# Designing a minibinder against a flavodoxin family protein

Our target was a flavodoxin family protein from Dehalococcoidia.

Target sequence: MKALVVYDSMYGNTEQIATAIGSGITGDVSVLRAGEVEPQQLEAIDLLVVGSPTQAGRATMPVQTFLSEVAAPAVKGVRVAAFDTRIPTKWVMIFGYAAGRIARSLKNSGGNLVAAPEPFFVNGKEGPLQDGELGRASSWGKTVAGS

Starting binder sequence: SMTLDVDDPEDREYFEEKYKNAKKLVKEVEKEYKANGGKFLSEEDEIMYNITKKFLKKVEDNPDDKEFQFKQLLKLIEDQDDFFN

Every structure and every effect of a mutation described here was predicted by computer rather than measured.

## The second helix and the N-terminal loop

We began with I51F, in the binder's second helix, where the isoleucine had no steady contact with the target. By the model's reckoning, this variant was a weaker binder than the starting design.

The phenylalanine made no steady contact either, but things changed at a distance. The binder's Y14 and K18 lost their hydrogen bonds to the backbone of target A56 and F95, while K18 and N21 picked up contacts with target M93. Perhaps the larger ring disturbed the packing between the binder's own helices. We kept the starting design as the running best.

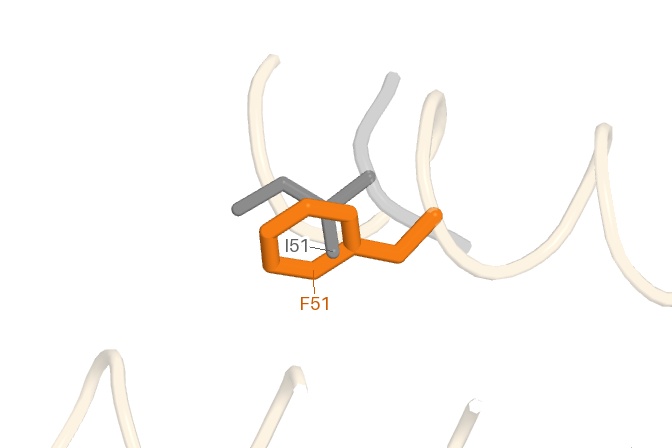
I51F, with no target residue near enough to draw; in these close-ups the old side chain is gray, the new one orange and target residues blue. Each close-up shows one of several predicted models, with close polar atoms joined by dashes; some don't hold up in repeat predictions, and the text doesn't count them.

Next came L4Y, in the binder's N-terminal loop, where the leucine just brushed target R58. With this mutation in place, the binder plausibly bound worse, according to the prediction. The tyrosine could not be placed with confidence, so we had no reliable contacts to explain the result. L4 stayed.

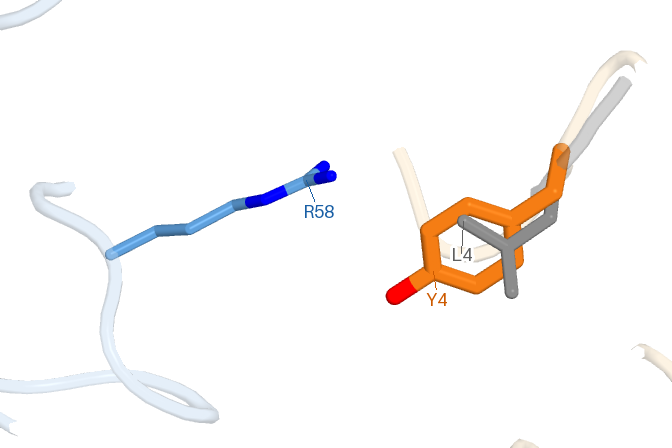
L4Y beside target R58, with the variant laid onto the earlier design's pose.

Back in the second helix, we tried E44L. The glutamate hydrogen-bonded to target T89 and packed against target W91. Given a leucine here, the binder was expected to bind less well.

L44 only grazed those two residues, and the binder's F84 also lost contact with W91, although its N85 gained a hydrogen bond to target K125. You might think leucine a natural partner for tryptophan, but glutamate could both lie against the ring and accept a hydrogen bond. That double role was probably worth more, and we kept E44.

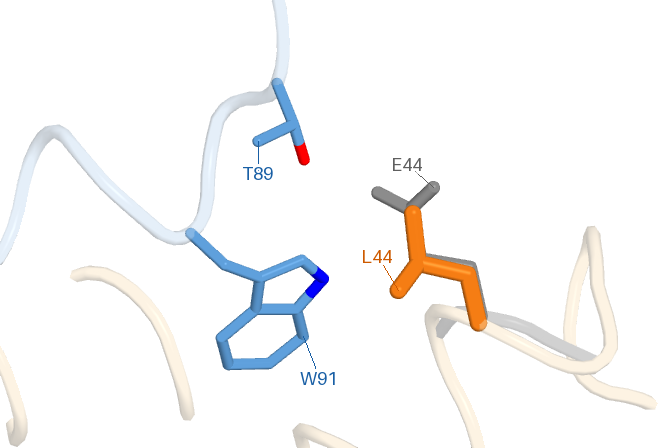
E44L with target T89 and W91.

Further along that helix, Y49V replaced a tyrosine that also packed against target W91. Grafting it onto the running best loosened the predicted grip.

The valine still touched W91. The differences lay in the binder's first helix, where N21 moved from target I94 to M93, K18 gained a hydrogen bond to the I94 backbone, and Y14 came off target R58. The contacts at position 49 itself did not explain the loss. The starting design remained the running best.

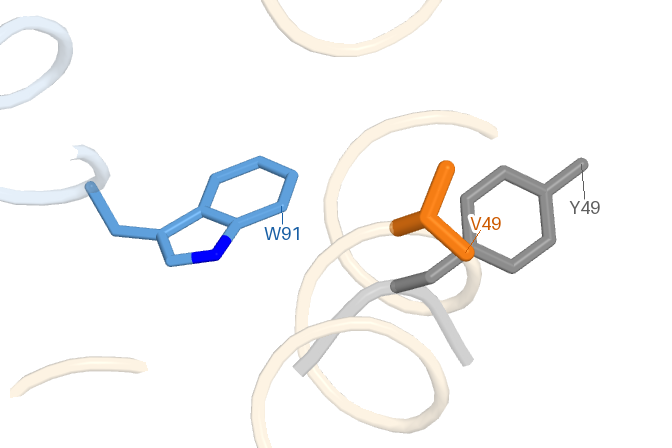
Y49V with target W91.

## The third helix and target F95

Now to Q80F, in the binder's third helix. The glutamine hydrogen-bonded to the backbone of target W91 and packed against target V92 and F95. In the prediction, this mutation seemed to help binding.

F80 gave up the hydrogen bond and packed against all three residues. Think about that surface: a tryptophan, a valine and a phenylalanine, all on one target helix. An aromatic ring probably covered these greasy side chains better than a polar amide, enough to outweigh the lost bond. The Q80F design became the running best.

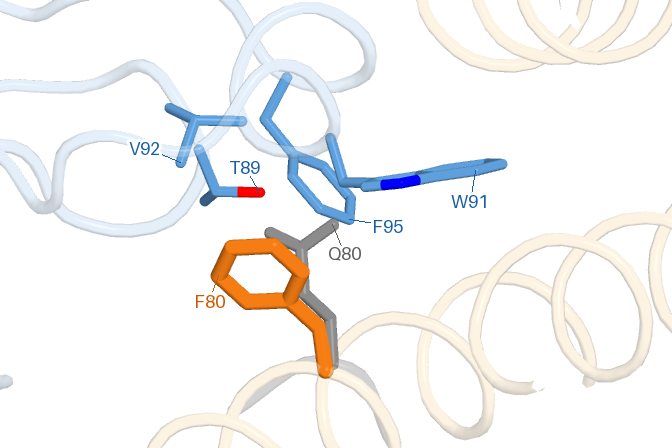
Q80F with target T89, W91, V92 and F95.

Earlier in the same helix, F70A removed a ring that had no steady target contact. According to the prediction, this made the binder no better or worse at holding the target. The alanine made no steady contact either, so the position apparently contributed little to the interface. We kept F70.

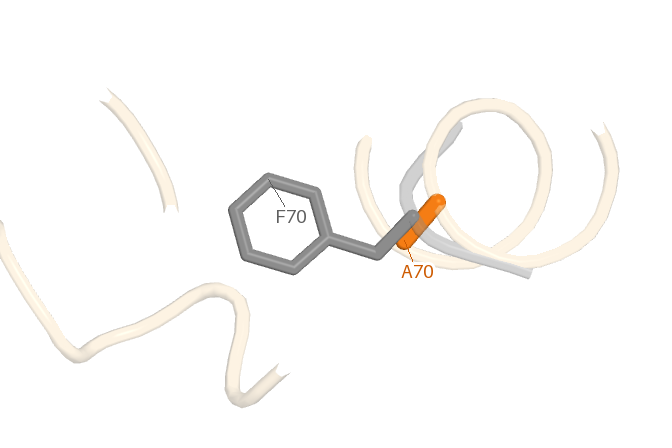
F70A, with no target residue near enough to draw.

Then we tried L76R, where the binder's leucine packed against target F95. By the model's reckoning, this variant was a far weaker binder than the running best.

The arginine still reached F95, but the whole pose shifted. The binder's Y14 lost its contacts with target A56 and R58, and its K18 lost the hydrogen bond to the F95 backbone. Burying a charge is costly, and this nonpolar spot probably could not accommodate a long, charged side chain without moving the binder. L76 stayed.

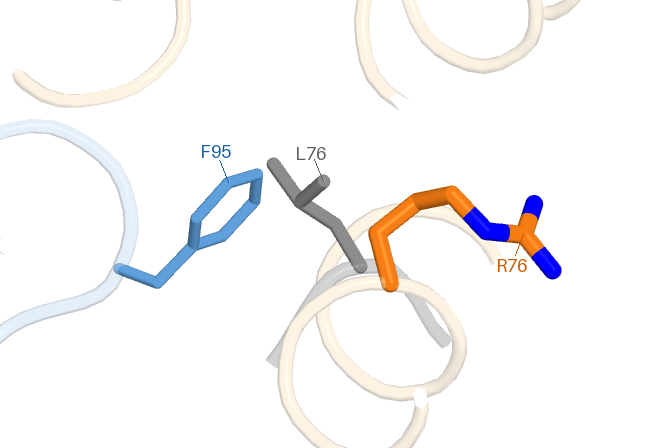
L76R with target F95, with the old binder laid onto the variant's pose.

## Around target K90 and W91

In the binder's first helix, L25F changed a leucine that lay against target K90, W91 and I94. With the mutation in place, the modelled binder plausibly held the target less well.

F25 kept K90 and I94 but traded W91 for M93. The binder's V29 and E44 also came away from W91, and E44 lost its hydrogen bond to target T89. New contacts formed with target K90, M93 and I94, yet apparently did not compensate. The ring may have been too bulky for the snug arrangement around the tryptophan, so we kept L25.

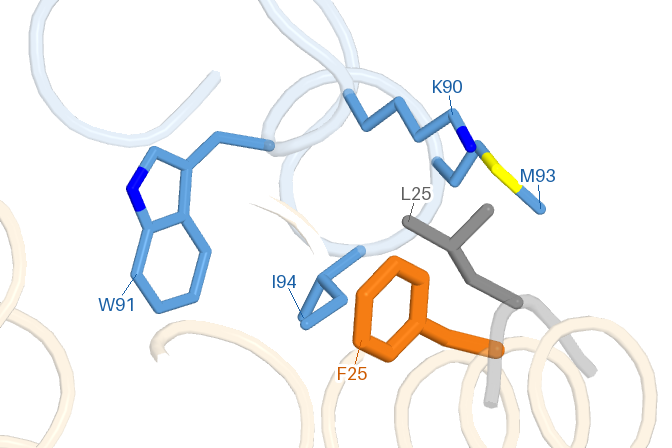
L25F with target K90, W91, M93 and I94.

We returned to the binder's Y49, which packed against target W91, this time with Y49D. Given an aspartate, the binder was expected to bind about as before.

D49 still touched W91. So the aromatic ring looked dispensable, and lost size alone was unlikely to explain the earlier valine result. Bear in mind that valine was tried before Q80F and aspartate after it. The running best kept its tyrosine.

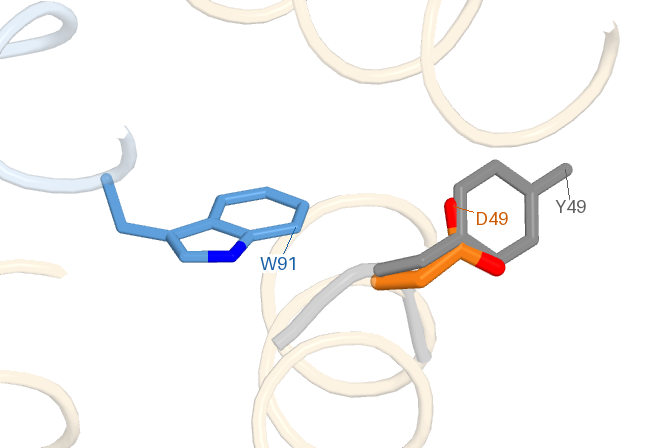
Y49D with target W91.

One helical turn away came D45F. The binder's aspartate formed a salt bridge with target K90 and a hydrogen bond with target W91. Putting phenylalanine there greatly loosened the predicted grip.

No reliable placement emerged for F45, so we had to reason from what was removed. One small carboxylate had served two neighboring target residues, and a bulky nonpolar ring could replace neither interaction. Losing that polar anchor was the likely cause, and D45 stayed.

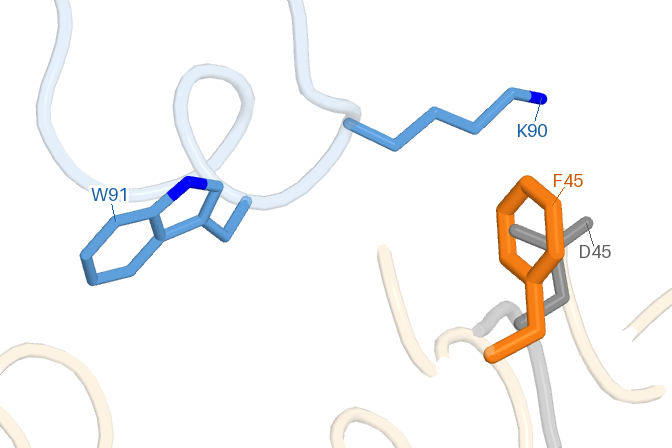
D45F with target K90 and W91.

## The first helix and the target's positive charges

Y14I changed a binder tyrosine that hydrogen-bonded to the backbone of target A56 and packed against target R58. In the prediction, it seemed not to matter for binding.

The isoleucine made neither contact and only brushed target R101. Those tyrosine contacts had also vanished in several weaker designs, but this result suggested that their loss alone was not to blame. We kept Y14.

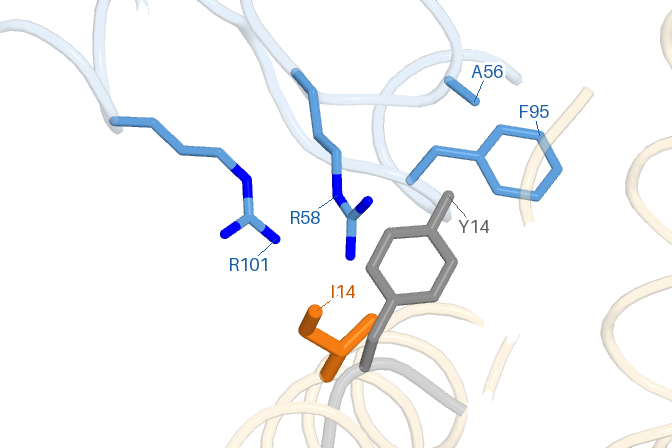
Y14I with target A56, R58, F95 and R101.

At the other end of that helix, E32D shortened a binder glutamate that formed a salt bridge with target K90. According to the prediction, the binder was no better or worse at holding the target. The aspartate, one carbon shorter, hardly reached K90, which suggested that this bridge added little. The running best was unchanged.

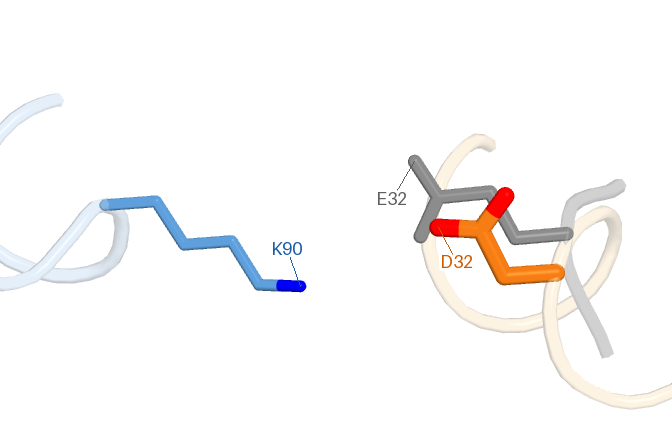
E32D with target K90.

E32Y then replaced that same bridging glutamate with an uncharged aromatic residue. By the model's reckoning, this variant was about as good a binder as the running best.

The tyrosine had no steady target contact. Compare that with D45, which paired with the same target lysine: two salt bridges can look alike and carry very different weight. The one from E32 was probably peripheral, though with nothing gained we left it in place.

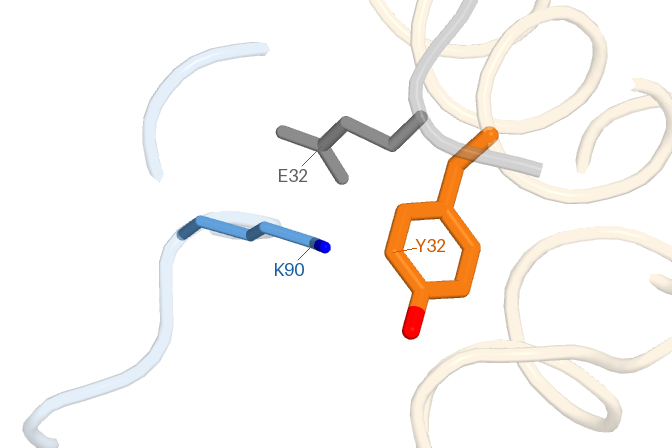
E32Y with target K90.

Next was K18E, in the middle of the first helix. The binder's lysine packed against target I94 and F95, hydrogen-bonded to the F95 backbone, and sat close to the like charge of target R101. With glutamate in place, the binder plausibly bound better, according to the prediction.

E18 lost the hydrogen bond but kept the packing and formed salt bridges with target R58 and R101. The binder's Y14 moved from A56 and R58 over to R101. Taking a positive charge away from these arginines probably helped, though this design could not separate relieved repulsion from added attraction. We carried K18E forward alongside Q80F.

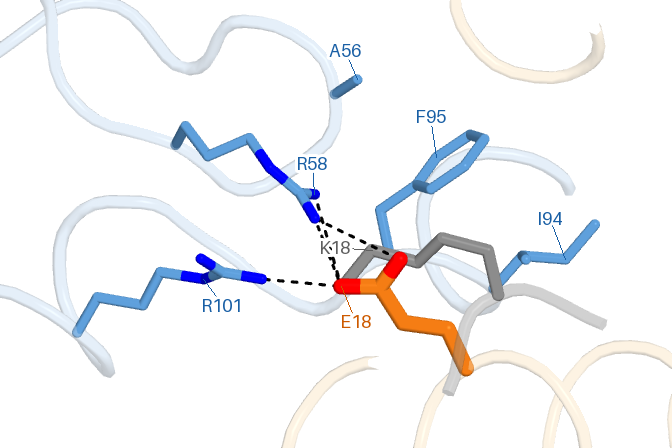
K18E with target A56, R58, I94, F95 and R101.

E18S then replaced that new glutamate, with its salt bridges and its packing on I94 and F95. Given a serine, the binder was expected to bind better still.

S18 only grazed I94 and F95. Meanwhile the binder's D11 paired with target R58, and Y14 returned to A56 and R58. So the glutamate's bridges were not needed. Both replacements removed the lysine's positive charge, the likeliest shared benefit, and the small serine may also have left its neighbors room to settle. The design with S18 and F80 became the running best.

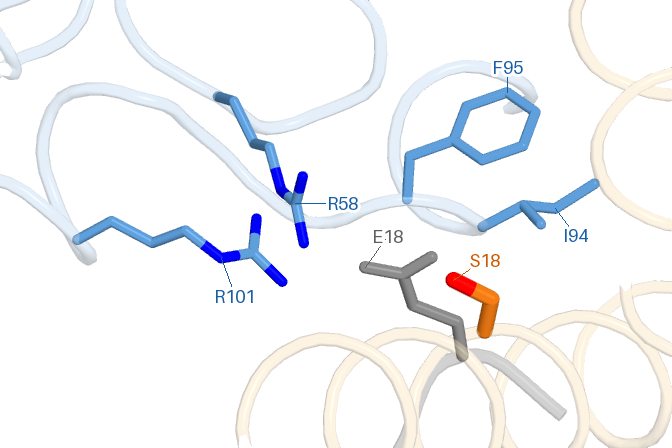
E18S with target R58, I94, F95 and R101.

## The rim of the F95 patch

In the binder's third helix, L73V shortened a leucine that packed against target F95. Grafting it onto the running best left the predicted grip about the same.

The valine had no steady target contact. The binder's F80 traded target V92 for I94, and D45 added packing against target W91. With other side chains still around F95, this leucine was probably dispensable. We kept L73.

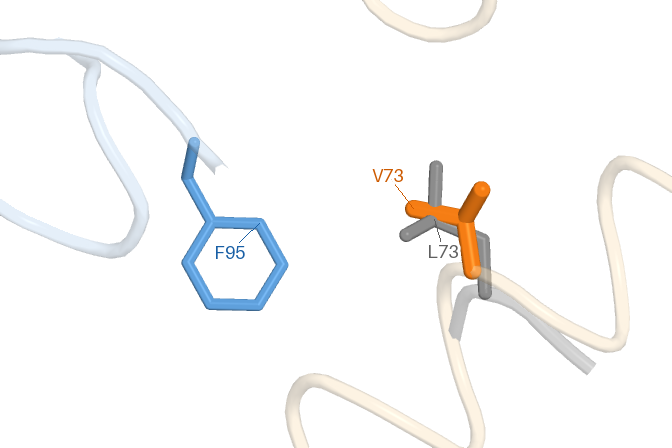
L73V with target F95.

## What the target wanted from a binder

The best design overall carried two mutations relative to the start, K18S and Q80F. It was predicted to bind far better, with a confidently modelled interface.

Final binder sequence: SMTLDVDDPEDREYFEESYKNAKKLVKEVEKEYKANGGKFLSEEDEIMYNITKKFLKKVEDNPDDKEFQFKQLLKLIEDFDDFFN

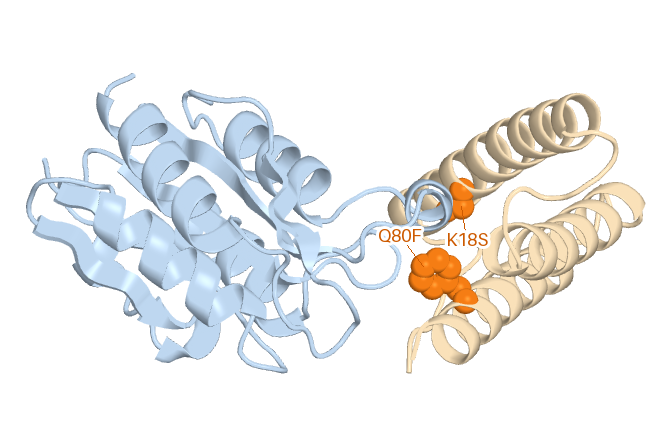
The final complex, with the target pale blue, the binder pale orange and the side chains that differ from the start shown as orange spheres.

So what should you take away? The predictions favored a nonpolar cradle around target W91, V92, I94 and F95. On the binder, that meant an aromatic ring at position 80 and leucines at 25 and 76. V29, M48, I77 and F84 also lined the interface, but were never varied.

Beside that cradle, the predictions favored the carboxylates of D45, for target K90 and W91, and E44, for target T89 and W91. Near target R58 and R101, they preferred a small, neutral residue at binder position 18, with D11 and E17 supplying the final design's salt bridges. Binder positions 14, 32, 70 and 73 tolerated the changes tried, while 49 accepted aspartate but not valine.

The things to avoid, by these predictions, were a positive charge at 18 or 76, nonpolar replacements at 44 or 45, and bulkier aromatic residues at 4, 25 or 51.